Engineer: What is the target, and where does the binder sit?

Analyst: It is the ribosome-associated translation inhibitor RaiA from Fibrobacterota. A helical, 68-residue minibinder lies across its strands and an adjoining loop. All structures and binding changes here are computed, with none confirmed by measurement.

Engineer: The target sequence is: MNIQITARHVKASQALKDTLSDELEKLEKYSDKITSCHAILDAEHVDKTVEIVLAVRKKSISAKARAESLGKAADLAVDKIRTQLKRSTERRKNHKPRRSNGGEREQPVEEN

The starting binder, our first incumbent, is: SEYEEELEDMENKILDKYEDKLTDEVVEQLVKIVVEAKLIDPDSERFKKLYKKYKKAFKEIENKLKNQ

Folding the sequences together gives this model.
């Protein structure tokens, strides 16, 4: 998995980059279809933001978070993207009917 | 920004429409355009010029996918 970390309006410490890279590598636990990962760190404002964009074999998914520090924003963004991957992988691996998390499509009538 | 959202919508449209023709390289090209746009100040004159270039790049990728 290719990981690219880019920081805007700040130089991110090597410790932060290493920690974030290690957390992003763990995402392969939830999907073997990740081809690349882009993390964008931005410290232009009082609230810091981290956005993670994954290229997954035939699609892309992304998550963005903000916090008072880049470290906290990174942790939140990783949590969000991990949740998206877990839901996607769980549906696919188990062949479960979609669990509705909103009223977007008729779900198959599988109760569990 | 509105422009960033429009580029993401264009990306998703291509990914959905041409799913059977996508390669890892093409997906990465699309993702890279969106990522690069996120690195530029949306209020700048430079962004307005680059936004037009990014839209053209999406159309060129789409045309190549059609041609397969």
């Amino acid at each position: 998995m290719n990981i690219q970390i880019t920081a805007r309006h700040v130089k991110a410490s090597q410790a932060l980059k290493d920690t974030l890279s290690d957390e992003l590598e763990k995402l392969e636990k939830y999907s073997d279809k990740i081809t690349s990962c882009h993390a964008i760190l931005d410290a232009e404002h009082v609230d810091k933001t981290v956005e993670i964009v994954l290229a997954v074999r035939k699609k892309s998914i992304s998550a963005k978070a903000r916090a008072e520090s880049l470290g906290k924003a990174a942790d939140l963004a990783v949590d969000k993207i991990r949740t998206q991957l877990k839901r996607s992988t769980e549906r696919r691996k188990n062949h479960k009917p979609r669990r509705s998390n909103g009223g977007e499509r008729e779900q198959p009538v599988e109760e569990n | 920004s509105e422009y960033e959202e429009e580029l993401e919508d264009m990306e998703n449209k291509i990914l959905d429409k041409y799913e059977d023709k996508l390669t890892d390289e093409v997906v990465e090209q699309l993702v890279k355009i969106v990522v690069e746009a996120k690195l530029i100040d949306p209020d700048s004159e430079r962004f307005k010029k680059l936004y037009k270039k990014y839209k053209k790049a999406f159309k060129e990728i789409e045309n190549k996918l059609k041609n397969q």

Each step edits the incumbent, the best design so far. Binder Leu22 rests on target Lys58, while binder Lys38 touches target Arg8, Ile40 and Val53 and forms a salt bridge with Glu51. Verdict on Leu22Phe with Lys38Met?

Analyst: Strongly detrimental, by prediction, with no reliable pose. Methionine cannot keep the salt bridge, a plausible cost, though phenylalanine may also contribute.

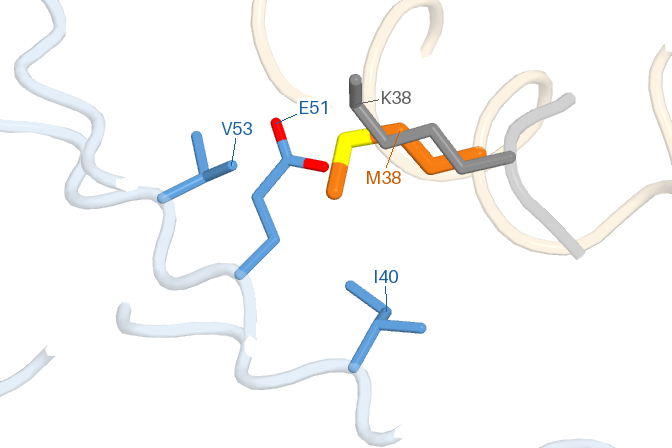
Binder Lys38Met is shown by target Ile40, Glu51 and Val53, with the old side chain gray, the new orange and target residues blue. These views use one predicted model apiece and draw its polar contacts as dashes; the text counts only contacts that most of the models share.

Engineer: Binder Glu28 hydrogen-bonds to target Ser36 and His38, and binder Asp41 grazes target Arg8. Would Glu28Phe with Asp41Gln be worth keeping?

Analyst: No, predicted binding declines, and the placement becomes uncertain. Phenylalanine cannot supply those hydrogen bonds, which may be part of the reason.

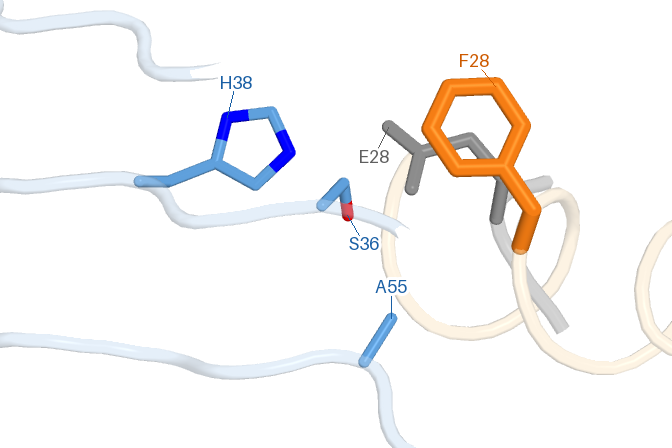
Glu28Phe is shown by target Ser36, His38 and Ala55.

Engineer: Binder Val27 lies against target Lys58, and binder Val35 against target His38 and Val53. What would you anticipate from Val27Trp with Val35Leu?

Analyst: A steep predicted decline, without a dependable pose. Both side chains grow, perhaps crowding the second helix off the strands.

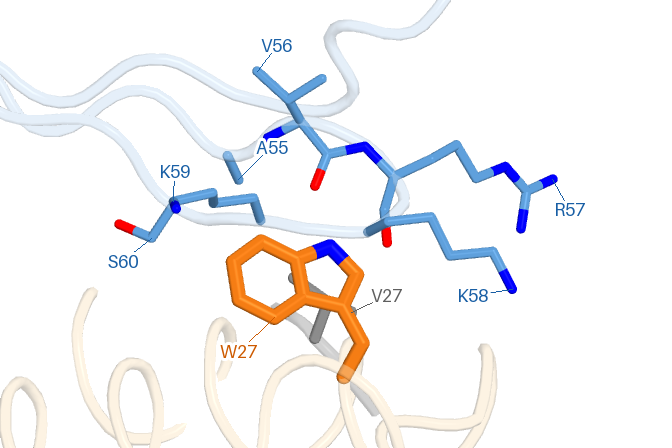
Val27Trp is shown by target residues Ala55 through Ser60.

Engineer: Binder Glu4 sits near target Glu51, while Phe58, in the binder's third helix, has no steady contact. Verdict on Glu4Val with Phe58Met?

Analyst: Strongly beneficial in the prediction, so both enter the incumbent. Neither new residue touches the target steadily, and binder Lys38 loses its backbone hydrogen bond to target Arg8. Relief of repulsion between the glutamates is plausible, but the edits cannot be separated.

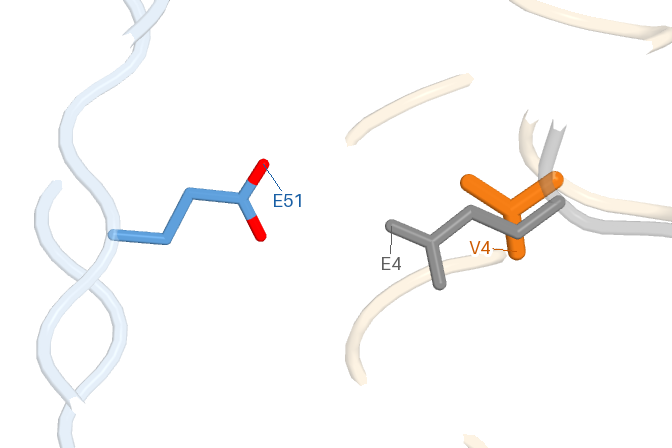
Glu4Val is shown by target Glu51.

Engineer: Binder Glu8 is also near target Glu51, and binder Val34 has no lasting contact. Would Glu8Phe with Val34Ile be worth adopting?

Analyst: No, computed binding falls sharply, and no pose is trustworthy. Removing a like charge is evidently not sufficient; the added bulk may interfere.

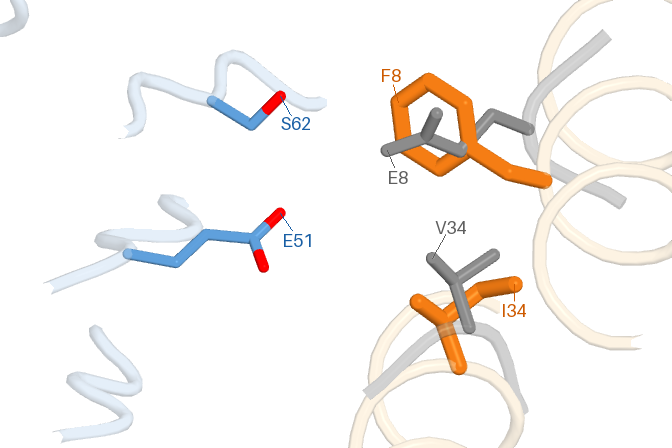
Glu8Phe and Val34Ile are shown with target Glu51 and Ser62.

Engineer: Binder Asp20 brushes target Lys58, and binder Glu28 bonds to target Ser36 and His38. What would you expect from Asp20Arg with Glu28His?

Analyst: A large predicted decline, with the placement unresolved. Histidine may not reproduce glutamate's bonds, and arginine could repel target Lys58.

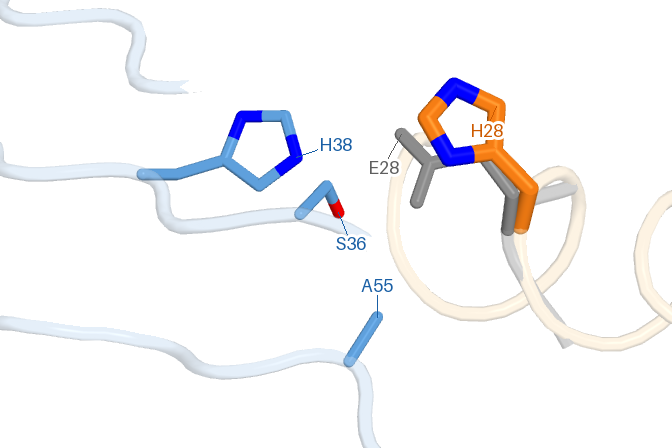
Glu28His is laid onto the earlier design's pose, by target Ser36, His38 and Ala55.

Engineer: Binder Leu15 leans on target Lys59, and binder Lys38 on target Ile40, Glu51 and Val53. Verdict on Leu15Tyr with Lys38Arg?

Analyst: Detrimental, as modelled. Tyrosine reaches target Lys59 and Ser60. Arginine keeps the salt bridge and gains a backbone bond to target Arg8, but loses target Val53. That lost packing may matter.

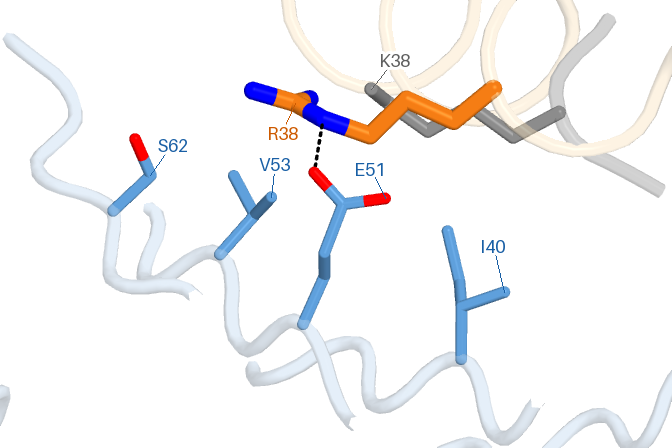
Lys38Arg is shown by target Ile40, Glu51, Val53 and Ser62.

Engineer: Binder Asn12 skims target Ser60, and binder Leu22, in a loop, meets target Lys58. Would Asn12Tyr with Leu22Glu be worth keeping?

Analyst: No, predicted binding drops greatly. Tyrosine finds no steady partner, while glutamate still meets Lys58. Among other shifts, binder Glu28 trades target His38 for Thr35. Position 22 may prefer a hydrocarbon against the lysine's long stem.

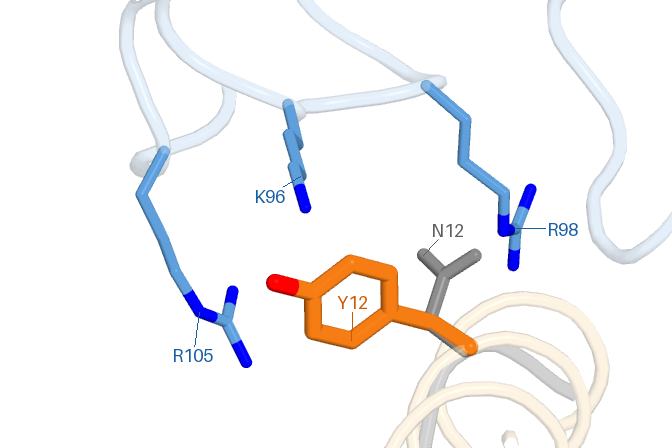
Asn12Tyr is shown with target Lys96, Arg98 and Arg105, the old binder laid onto the new pose.

Engineer: Binder Asp20 lightly touches target Lys58, and binder Lys38 pairs with target Glu51. What would you anticipate from Asp20Ile with Lys38Ile?

Analyst: A large computed decline, with no settled pose. As with methionine, losing the salt bridge is a likely contributor.

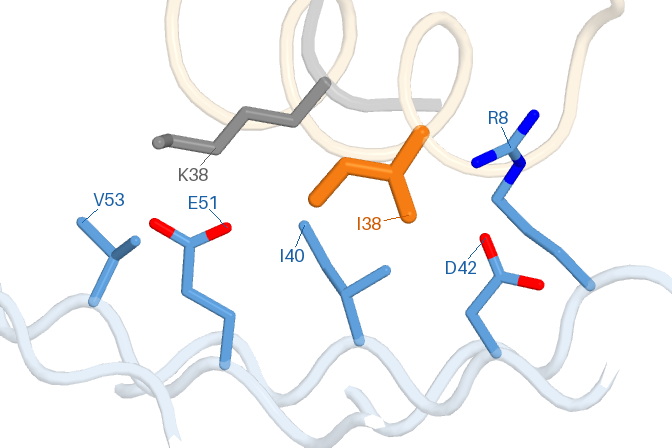
Lys38Ile is laid onto the earlier design's pose, by target Ile40, Glu51 and Val53.

Engineer: Binder Leu39 nestles against target Thr6, Arg8 and Ile40, with a backbone bond to Arg8. Binder Glu28 bonds to target Ser36 and His38. Verdict on Glu28Lys with Leu39Lys?

Analyst: Predicted to be very detrimental. The new Lys28 merely rests on target Thr35, while binder Lys39 bonds to target Gln4 and keeps only Thr6 of its old partners. Disrupting both patches probably hurts.

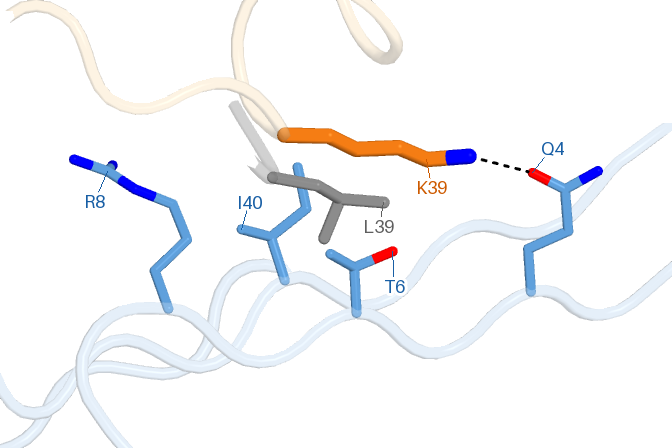
Leu39Lys is shown by target Gln4, Thr6, Arg8 and Ile40.

Engineer: Binder Asp24 sits against target Thr35. Would Asp24Glu be worth adopting alongside the same Leu39Lys?

Analyst: No, expected binding declines. Glutamate retains Thr35, but lysine again loses target Arg8 and Ile40. A positive charge may be unwelcome beside that arginine.

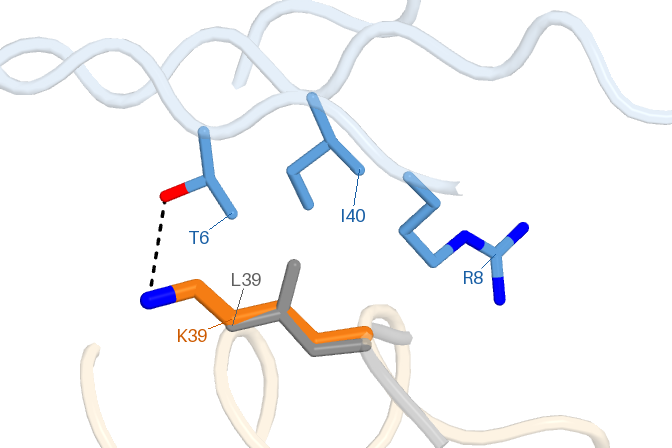
Leu39Lys is shown by target Thr6, Arg8 and Ile40.

Engineer: Starting from those same contacts, what would you expect from Asp24Ala with Leu39Ser?

Analyst: Essentially no predicted change, so the incumbent stays. Both new residues only graze their old partners, while binder Ile40 gains a backbone bond to target Arg8, possibly compensating.

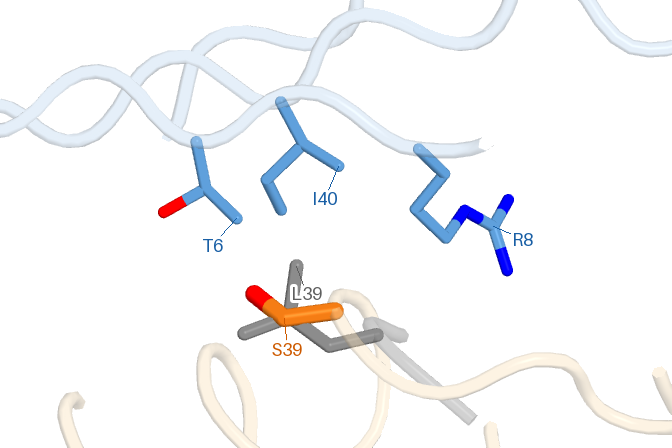
Leu39Ser is shown by target Thr6, Arg8 and Ile40.

Engineer: Binder Glu19 just reaches target Lys58, where binder Leu22 rests. Verdict on Glu19Asp with Leu22Val?

Analyst: Neutral by prediction, and neither is carried forward. Aspartate makes a backbone hydrogen bond with Lys58, and valine preserves the packing, suggesting a smaller hydrocarbon suffices.

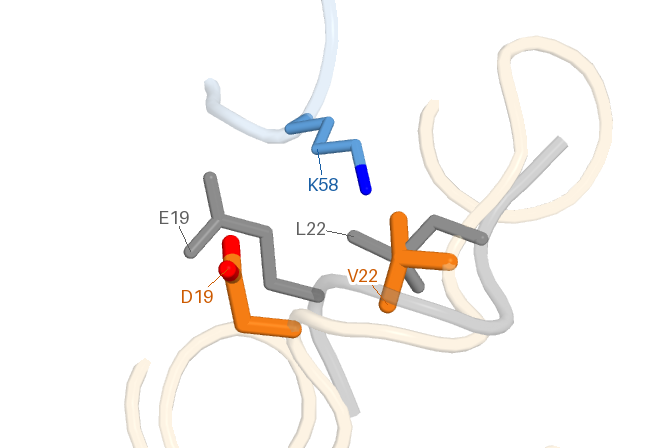
Glu19Asp and Leu22Val are shown by target Lys58.

Engineer: Binder Leu22 meets target Lys58, and binder Leu39 meets target Thr6, Arg8 and Ile40. Would Leu22Ile with Leu39Val be worth keeping?

Analyst: Not especially; modelled binding hardly moves, and the incumbent stands. Isoleucine adds a backbone bond to Lys58, while valine keeps target Thr6 and Ile40. Both positions seem to tolerate similar aliphatic residues.

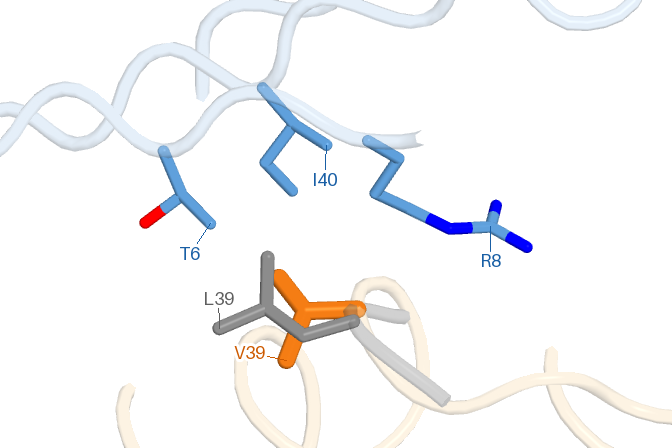
Leu39Val is shown by target Thr6, Arg8 and Ile40.

Engineer: In a loop, binder Ile40 brushes target Arg8, and binder Asp41 lies near target Glu44. What would you anticipate from Ile40Val with Asp41Leu?

Analyst: A predicted decline. Neither replacement holds a steady contact, and a like-charge pairing disappears, so the contacts do not explain it.

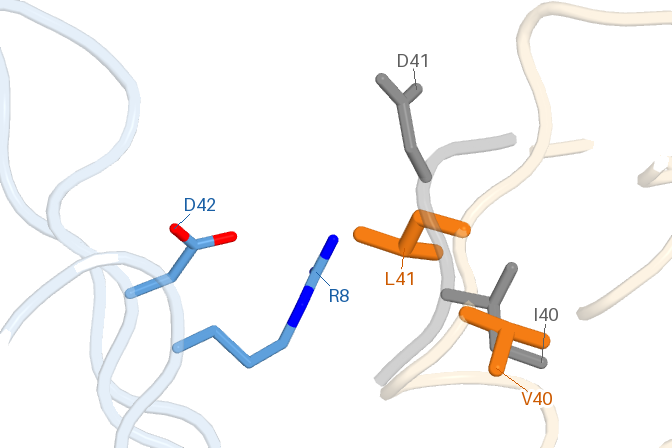
Ile40Val and Asp41Leu are shown by target Arg8 and Asp42, the old binder laid onto the new pose.

Engineer: Binder Leu15 touches target Lys59, and binder Val31 covers target Ala55. Verdict on Leu15Gln with Val31Tyr?

Analyst: Detrimental, as computed. Glutamine bonds to the backbone of target Lys59. Tyrosine spreads over target Ser36, Val53, Leu54 and Ala55 and bonds to the His38 backbone. However, binder Glu28 loses target His38, and binder Leu39 loses target Arg8. Similar losses were tolerated with Leu22Ile and Leu39Val, so the cause is unclear.

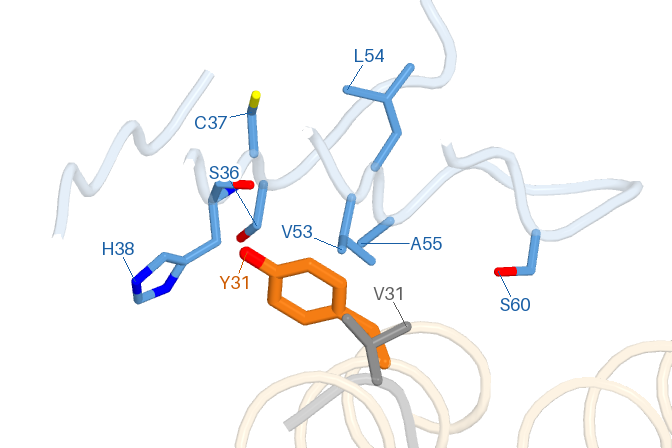
Val31Tyr is shown by target Ser36, His38, Val53, Leu54 and Ala55.

Engineer: Binder Leu22 and Val27 both press on target Lys58. Would Leu22Val with Val27Thr be worth adopting?

Analyst: Yes, predicted binding improves, and both join the incumbent. Threonine stays against Lys58, which valine only grazes. Target Lys59 gains a backbone bond with binder Leu15 and a salt bridge with binder Glu19, perhaps because the first helix settles differently. Leu22Val earlier appeared in a neutral pair, but that does not isolate threonine's effect.

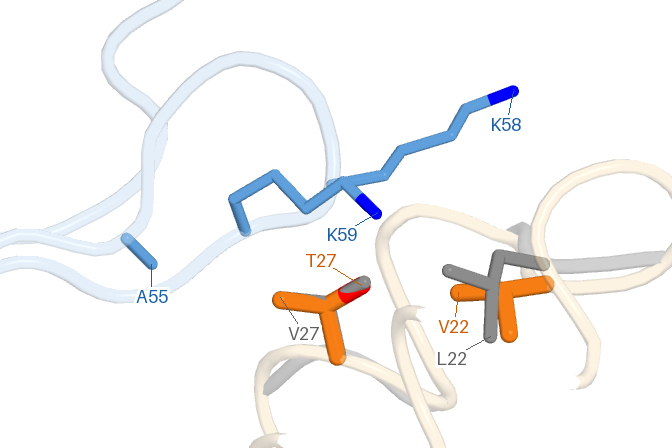
Leu22Val and Val27Thr are shown by target Ala55, Lys58 and Lys59, the old binder laid onto the new pose.

Engineer: Which design is best overall?

Analyst: The one carrying Glu4Val, Leu22Val, Val27Thr and Phe58Met, predicted to bind far better than the start, with a confidently modelled interface: SEYVEELEDMENKILDKYEDKVTDEVTEQLVKIVVEAKLIDPDSERFKKLYKKYKKAMKEIENKLKNQ

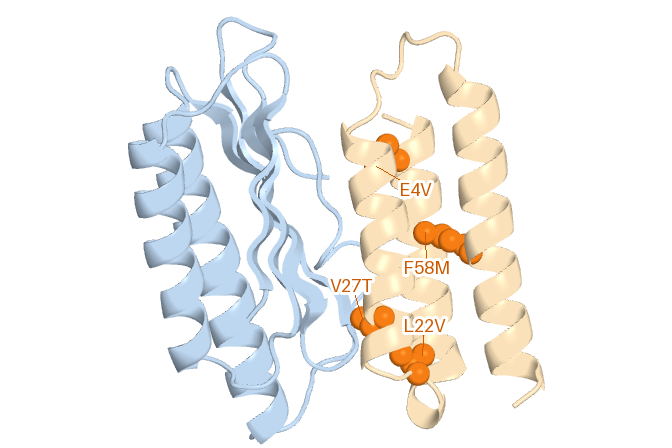
The final complex shows the target in pale blue and the binder in pale orange, with changed side chains as orange spheres.

Engineer: What does this target want from a binder?

Analyst: The edits come in pairs, so individual preferences are inferences. Along the binder's second helix, the predictions favor Glu28 for hydrogen bonds to target Ser36 and His38, Lys38 for pairing with target Glu51 while lying across Ile40 and Val53, and compact residues at 27, 31 and 35. Binder position 39 accepts leucine, valine or serine, and position 22 suits an aliphatic residue. On the first helix, binder Leu15 and the acidic Asp16 and Glu19 engage target Lys59, and an uncharged position 4 may help near target Glu51.

The predictions disfavor replacing binder Glu28 or Lys38, placing lysine at 39, and introducing aromatic bulk along the interface, even where it adds contacts.